Designing a minibinder against a Planctomycetota carrier domain

The site on this carrier domain-containing protein from Planctomycetota posed a problem of mixed chemistry. Exposed aliphatic and aromatic side chains lay among acidic groups and small hydroxyl-bearing residues, so a binder had to cover a greasy surface without stranding the polar groups around it. All structures and binding outcomes described here came from computation, and none from experiment.

Target sequence: MSNQVIDASTILSWLQNRISQELGCTVDEVDFDQPLDLLGLDSVSLLWIAGELAEWLKIEITTSMVFEDTSLPVLSQKTYALYVASNSAT

Starting binder, a 78-residue minibinder: SKEEREKLSDLFLRLVNYMRRPPEDSEEELDEIEKAADENDNPDFEGLKEVVRLMKERGRNDPEVYELLKENIDSFIQ

Structure prediction before any mutation:
């Protein structure tokens, strides 16, 4: 949507809602500050959601971004950095 | 190696994306993933090729394909 501002908080909200939907609960029921691998999603589901995120933002996301000592706030910041970099190219 | 790990990472992502949203030329995508894996003489790619073969045989929505893919990704991230 060309009239929407995408920043790290927008990405975080999207991820929180998407993960809560996958887990079958509300966003308030999940501790998103813990590592991603402790949220109750399996590896395929995490990469599936990463693929949706990459498609939304037109960026490339790696398995290391998803699996290496990260939480949702960290992932959202790294994702935003990639998004900005892809849009800054001349 | 770092290059091989990055390539394997990319191929796993391509497989998950195939499961999620296969392209219109879906048989060609799986063949391309398998071919790219074959370019490496590293046994770490053999599990990925096995997932591709099972996916071709059973379909992308088969629970055994899902579990085999999960096992291979879990092994990769360890």
């Amino acid at each position: 949507m060309s009239n929407q501002v995408i920043d790290a908080s927008t990405i975080l909200s999207w991820l929180q809602n998407r993960i809560s939907q996958e887990l079958g609960c509300t966003v308030d029921e999940v501790d998103f500050d813990q590592p991603l691998d402790l949220l109750g999603l399996d590896s395929v589901s995490l990469l599936w959601i990463a693929g949706e995120l990459a498609e939304w933002l037109k960026i490339e996301i790696t398995t290391s971004m998803v699996f290496e000592d990260t939480s949702l706030p960290v992932l959202s910041q790294k994702t935003y950095a990639l998004y900005v970099a892809s849009n800054s190219a001349t | 190696s770092k290059e091989e790990r990055e390539k394997l990472s990319d191929l796993f992502l391509r497989l998950v994306n195939y499961m999620r949203r296969p392209p219109e030329d879906s048989e060609e995508e799986l063949d391309e993933i398998e071919k790219a894996a074959d370019e490496n003489d590293n046994p770490d790619f053999e599990g990925l090729k096995e997932v591709v073969r099972l996916m071709k045989e059973r379909g992308r929505n088969d629970p055994e394909v899902y579990e085999l893919l999960k096992e291979n990704i879990d092994s990769f991230i360890q």

In the starting model, the binder's first helix lay across target Leu47, Trp48 and Thr63, with arginines at its end reaching target Glu55. Its fourth helix covered target Asp42 through Ser45, along with Phe67. Every edit below was made in the binder, on the best design so far.

1. K70A shortened a fourth-helix lysine that had rested against target Asp42 and Val44. The sequence containing it was predicted to bind more loosely, and the starting design stood. Ala70 made a backbone hydrogen bond to target Ser43, but the side-chain packing was gone, as was binder Arg20's hydrogen bond to the target Gly51 backbone. A methyl group probably could not replace lysine's reach or its positive charge near an aspartate.

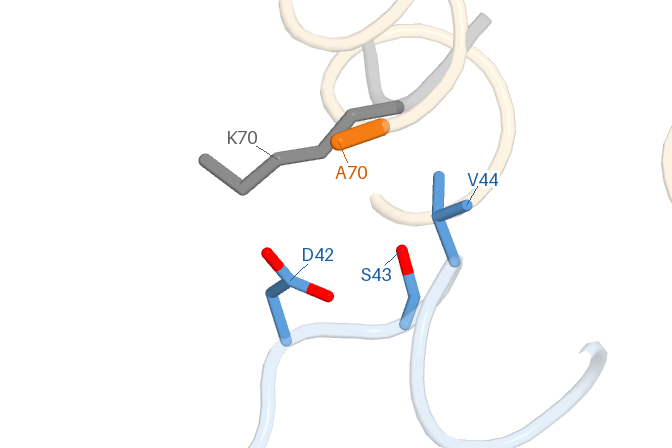
K70A beside target Asp42, Ser43 and Val44, with the old side chain in gray, the new one in orange and target residues in blue. Throughout, dashed lines are the polar contacts of just the one model drawn; the text follows the consensus of the predictions, so the two can differ.

2. V52A trimmed a third-helix valine that had no steady contact with the target. Versus the starting design, this variant was predicted to be the stronger binder, and it became the best design so far. Ala52 made no steady contact either, so the interface offered no explanation. Alanine's preference for helices may have helped the binder's own fold.

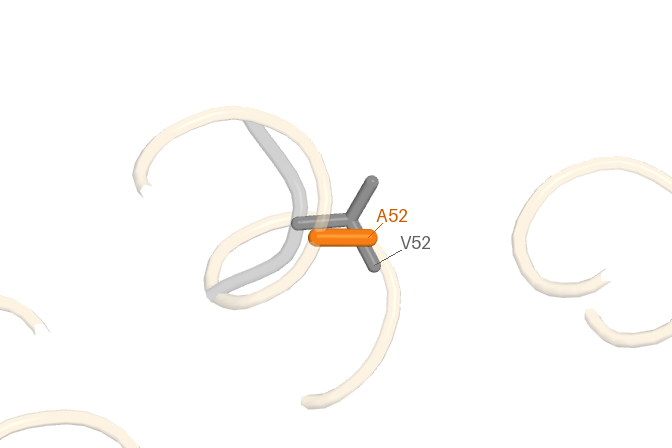
V52A, with no target residue near enough to be drawn.

3. F12I/Y66R replaced a first-helix phenylalanine with no lasting target contact and a fourth-helix tyrosine that had hydrogen-bonded to target Asp42 and Ser45 while lying against Asp42 and Val44. The pair produced tighter predicted binding and was carried forward. Arg66 formed a salt bridge with Asp42 and retained the Ser45 bond and Val44 packing, while Ile12 grazed target Leu47. Arginine plausibly suited this acidic edge, but the gain could not be assigned to either edit alone.

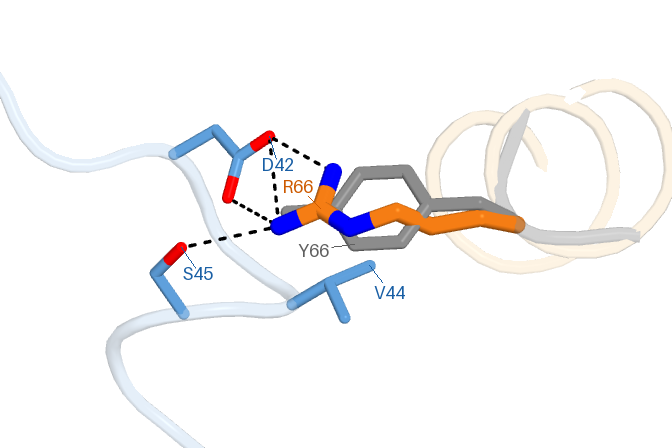
Y66R with target Asp42, Val44 and Ser45.

4. S9Q/V16A/M19V altered the first helix, where Ser9 had hydrogen-bonded to target Thr63, Val16 had touched target Leu47 and Trp48, and Met19 had leaned on Trp48. Predicted engagement with the target faded sharply, and the edits were discarded. The binder could no longer be placed reliably, so no new contacts could be read. Shrinking neighboring hydrophobic residues may have uncovered Trp48, although the glutamine could also have contributed.

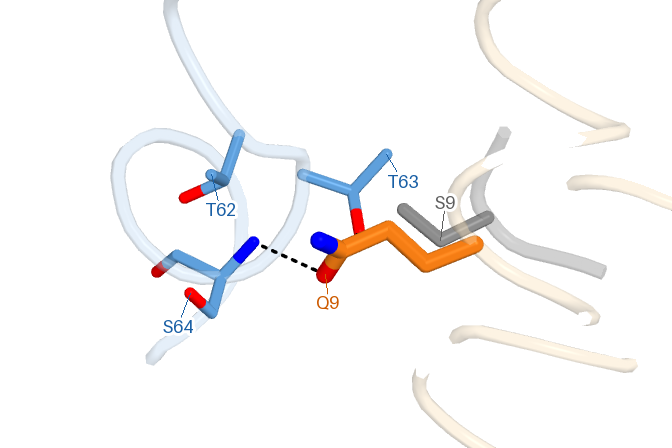
S9Q near target Thr62, Thr63 and Ser64.

5. L69M exchanged a fourth-helix leucine that by then only brushed target Val44. So edited, the binder was expected to bind about as strongly, and leucine stayed. Met69 settled more fully against Val44, but a little extra contact from a similarly sized hydrophobic residue apparently counted for little.

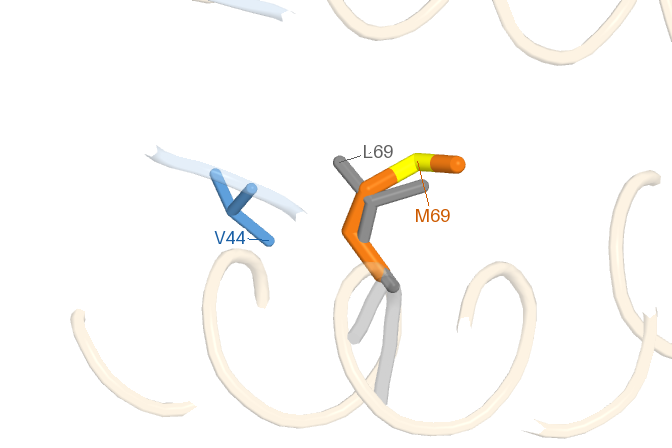
L69M next to target Val44.

6. R66M/F76N removed the arginine that had engaged target Asp42, Val44 and Ser45, and a fourth-helix phenylalanine that had rested on target Thr63. In predicted binding, the variant was severely impaired, and it was dropped. Met66 only skimmed Val44, Asn76 made no steady contact, and binder Val16 came away from target Trp48. Losing polar pairing at one end of the helix and aromatic cover at the other probably compounded the damage.

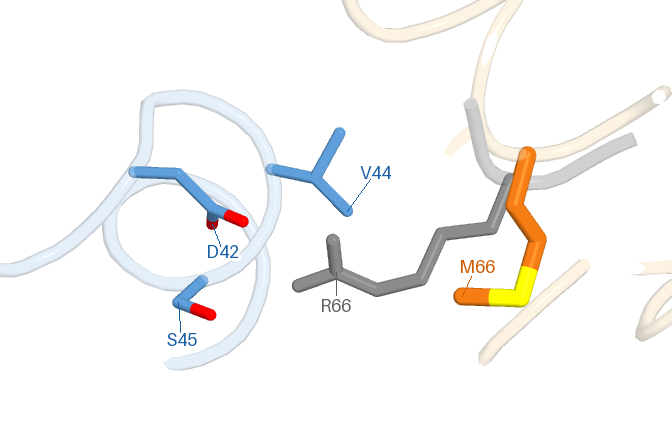
R66M with target Asp42, Val44 and Ser45.

7. I12A/I73L changed Ile12, which had just grazed target Leu47, and fourth-helix Ile73, which had nestled among target Ser43, Val44, Leu47 and Phe67. The sequence containing both was predicted to bind far more loosely and was not kept. Leu73 touched the same residues, while Ala12 lost its slight contact and binder Phe76 left target Thr63. These changes hardly explained so large a drop. Altered branching at 73 or a cavity at 12 may have disturbed how the helices packed.

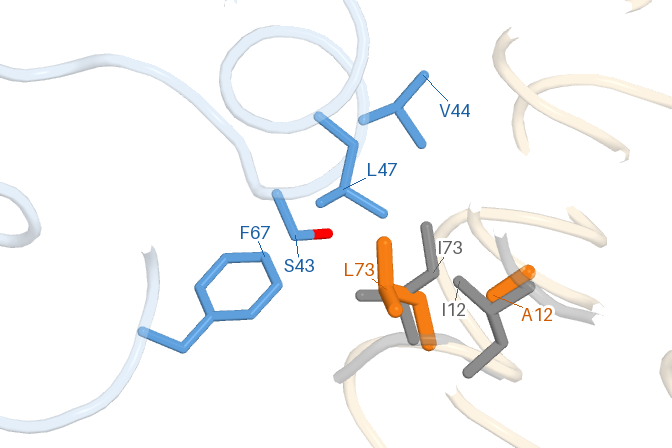
I73L and I12A with target Ser43, Val44, Leu47 and Phe67.

8. K2R/S9E/L13W changed Lys2, which had no steady target contact, Ser9, which had hydrogen-bonded to target Thr63, and Leu13, which at this stage rested on that same threonine. Versus the best design so far, this variant was predicted to be the stronger binder, and all three edits were adopted. Trp13 spread across target Leu47, Ala50, Ile61 and Thr62. Glu9 lay against Thr63 and hydrogen-bonded to both its side chain and its backbone. Arg2 stayed clear of the target, and binder Val16 slipped off target Trp48. The broad indole and the added hydrogen bonding were both plausible sources of the gain, though neither was isolated.

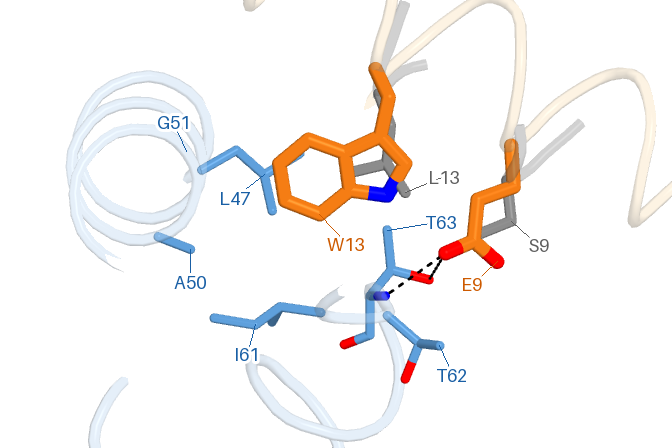
L13W and S9E with target Leu47, Ala50, Gly51, Ile61, Thr62 and Thr63.

9. E9Y replaced the glutamate that had bonded to the side chain and backbone of target Thr63. It produced looser predicted binding, so glutamate remained. Tyr9 lay against target Thr63 and Ser64 but kept only a backbone hydrogen bond to Thr63, and binder Trp13 shifted from target Thr62 toward Gly51. This loop edge seemed to value a well-placed hydrogen-bond acceptor above aromatic bulk.

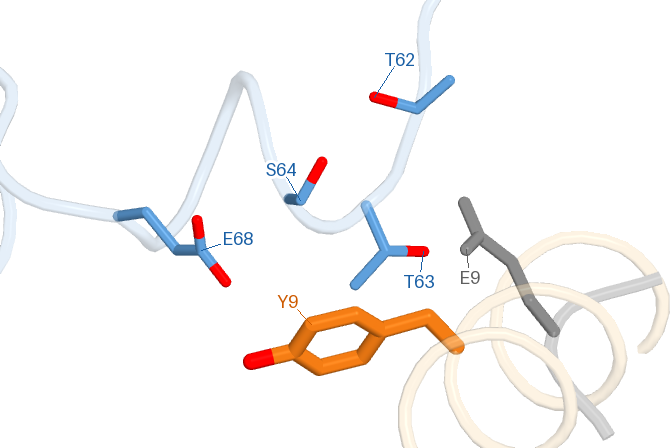
E9Y near target Thr62, Thr63, Ser64 and Glu68.

10. R66Y restored the original tyrosine in place of the arginine that had paired with target Asp42 and contacted Val44 and Ser45. Predicted engagement remained about steady, and arginine was retained. Tyr66 again hydrogen-bonded to Asp42 and Ser45 and lay against Val44. The position therefore seemed to need a long hydrogen-bond donor more than a charge, which also cautioned against crediting arginine for the gain in variant 3.

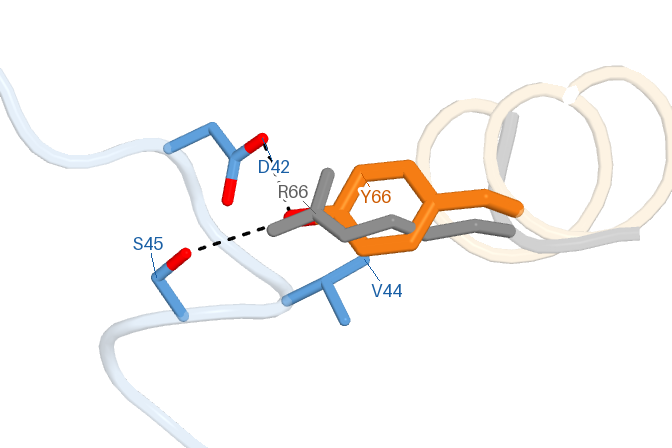
R66Y with target Asp42, Val44 and Ser45.

11. R21N/R66L/I73T replaced loop residue Arg21, which had formed a salt bridge with target Glu55, along with Arg66 at the target's Asp42 edge and Ile73 between target Val44, Leu47 and Phe67. With these edits the binder was expected to bind much less strongly, and they were set aside. Each new side chain only brushed the target, and Thr73 no longer reached Phe67. A new salt bridge from binder Lys70 to Asp42 evidently could not offset the combined retreat.

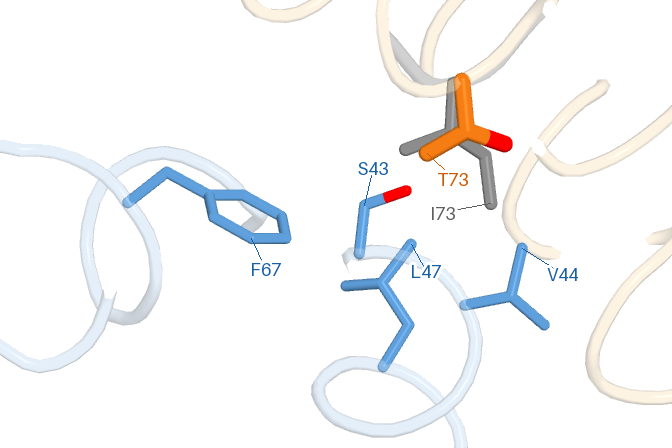
I73T with target Ser43, Val44, Leu47 and Phe67.

12. R20N/I73S shortened Ile73, with its largely hydrophobic contacts, and first-helix Arg20. That arginine had stretched along target Trp48, Gly51 and Glu52, hydrogen-bonding to the Gly51 backbone and pairing with Glu55. Predicted binding was badly impaired, and the variant was rejected. No dependable bound arrangement emerged. Short polar residues probably deprived both helices of an anchor, though their separate costs were unknown.

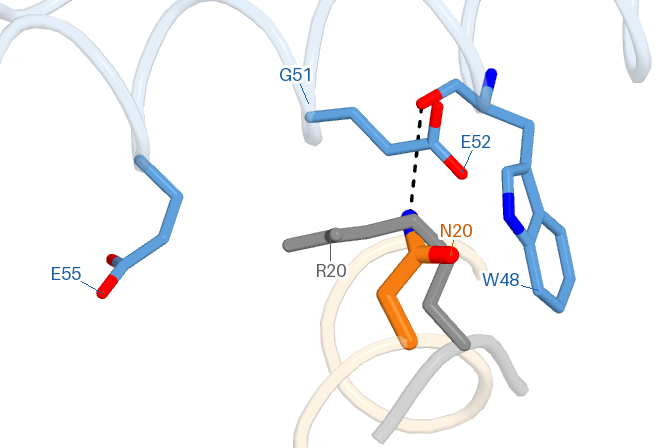
R20N near target Trp48, Gly51, Glu52 and Glu55.

13. R66P put proline where arginine had linked target Asp42 and Ser45 across Val44. The sequence containing it was predicted to bind more loosely, so Arg66 stayed. Pro66 kept only a glancing contact with Val44. Unlike arginine or tyrosine, proline had no hydrogen bond to donate, and it may also have strained the helix.

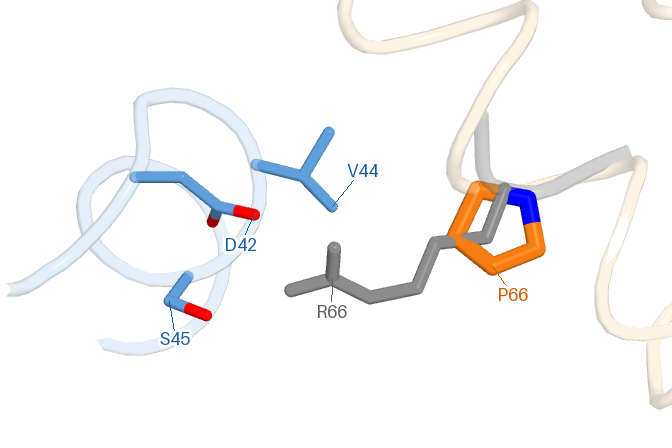
R66P with target Asp42, Val44 and Ser45.

14. D25E/R53Y changed a loop aspartate and a third-helix arginine, neither in steady contact with the target. Versus the best design so far, this was predicted to be about an equally good binder, and it was not adopted. The new residues also stayed off the interface, which probably accounted for the indifference.

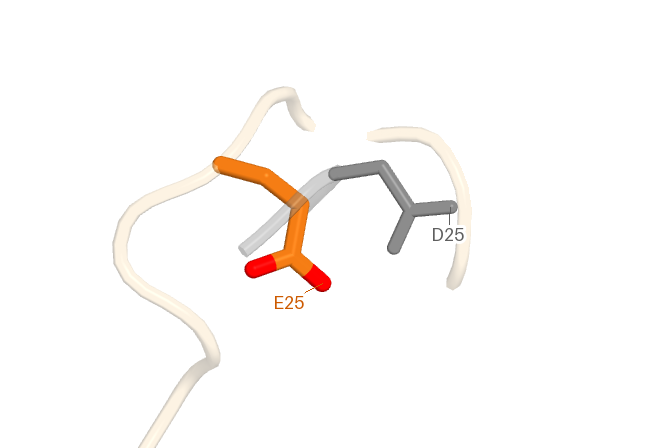
D25E, with no target residue within drawing range.

15. V16K substituted lysine for the first-helix valine that had sat against target Leu47. It produced far looser predicted binding, and valine was kept. Lys16 still touched Leu47, but binder Met19 lost target Val44 and binder Arg20 lost its hold on target Gly51. A long, charged side chain on this nonpolar patch was probably costly to bury and disruptive to its neighbors.

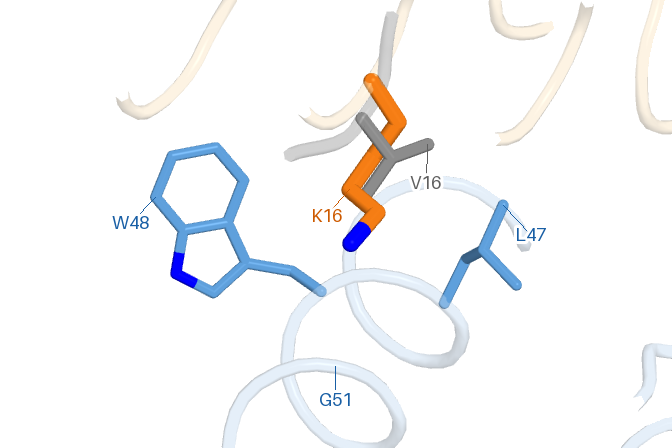
V16K with target Leu47, Trp48 and Gly51.

16. R21H replaced the loop arginine that had lain against target Glu55 in a salt bridge. Predicted engagement held roughly steady, and the best design so far was unchanged. His21 made only fleeting contact with Glu55. This peripheral salt bridge seemed dispensable, perhaps because binder Arg20 already paired with the same glutamate.

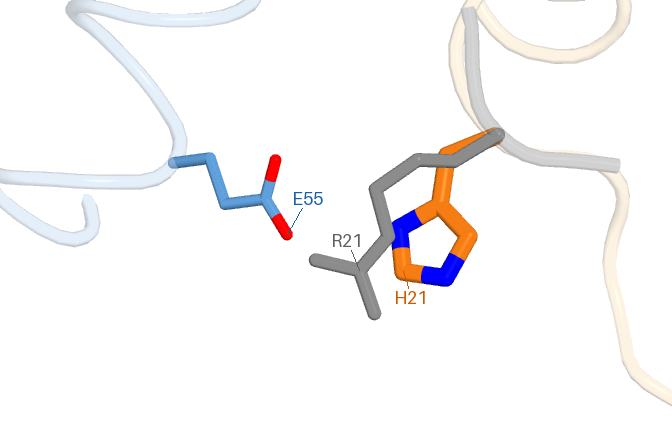
R21H beside target Glu55.

17. F76Q made a polar residue of the phenylalanine that had covered target Thr63. Edited this way, the binder was expected to bind less strongly, so Phe76 remained. Gln76 found no steady contact, and at the far end binder Arg20 lost its bond to target Gly51 and binder Arg21 its bridge to Glu55. The ring may have helped seat the whole binder.

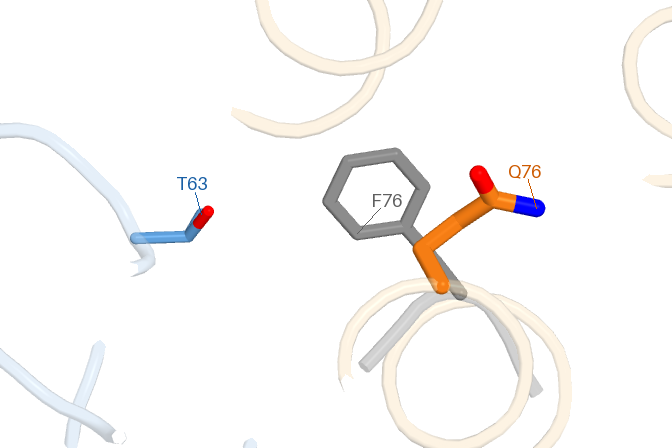
F76Q near target Thr63.

18. R20Y/R66F/F76L exchanged the arginines that had reached target Glu55 and Asp42, respectively, and the phenylalanine on target Thr63. In predicted binding, the variant was heavily impaired, and it was not kept. Tyr20 turned toward target Val44, Ser45 and Trp48, abandoning Gly51 and Glu55, while binder Met19 lost Val44 and Trp48. Phe66 lay against Asp42 and Val44 without tyrosine's hydrogen bonds, and Leu76 made no steady contact. New packing apparently could not repay these combined losses.

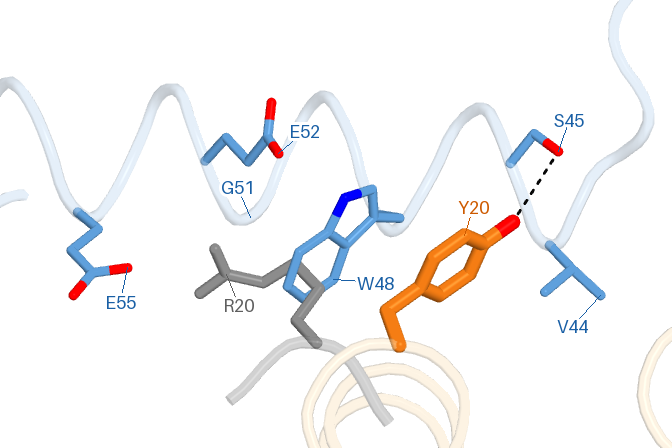
R20Y with target Val44, Ser45, Trp48, Gly51, Glu52 and Glu55.

The best design overall was variant 8, carrying K2R/S9E/F12I/L13W/V52A/Y66R. It was predicted to bind far better than the starting design, and its interface was modelled with confidence.

Final binder: SREEREKLEDLIWRLVNYMRRPPEDSEEELDEIEKAADENDNPDFEGLKEVARLMKERGRNDPEVRELLKENIDSFIQ

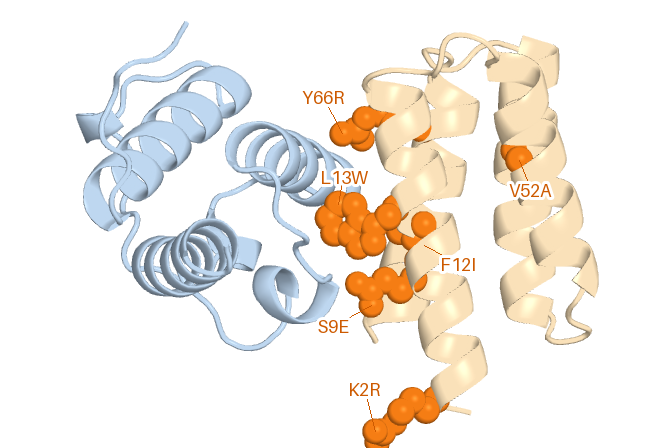
The final complex, with the target in pale blue, the binder in pale orange and side chains that differ from the start as orange spheres.

For this target, the predictions favored hydrophobic cover over Val44, Leu47, Trp48 and Phe67, bordered by specific polar partners. In the binder, that meant a compact nonpolar residue at 16 and an aromatic ring at 76, supported by Trp13, Met19 and Ile73, although those three were only ever edited in combination. Around the rim, the predictions favored glutamate at 9 for target Thr63, arginine or tyrosine at 66 for target Asp42 and Ser45, and lysine over alanine at 70. Every variant that gave up Arg20, with its reach across target Trp48 to Glu55, fared much worse, though always alongside other edits. Position 21 tolerated histidine, and 69 tolerated methionine. The changes to avoid, as modelled, were a lysine at 16, tyrosine at 9, a polar residue at 76, a side chain unable to donate hydrogen bonds at 66, and combinations that shrank the residues covering the hydrophobic center.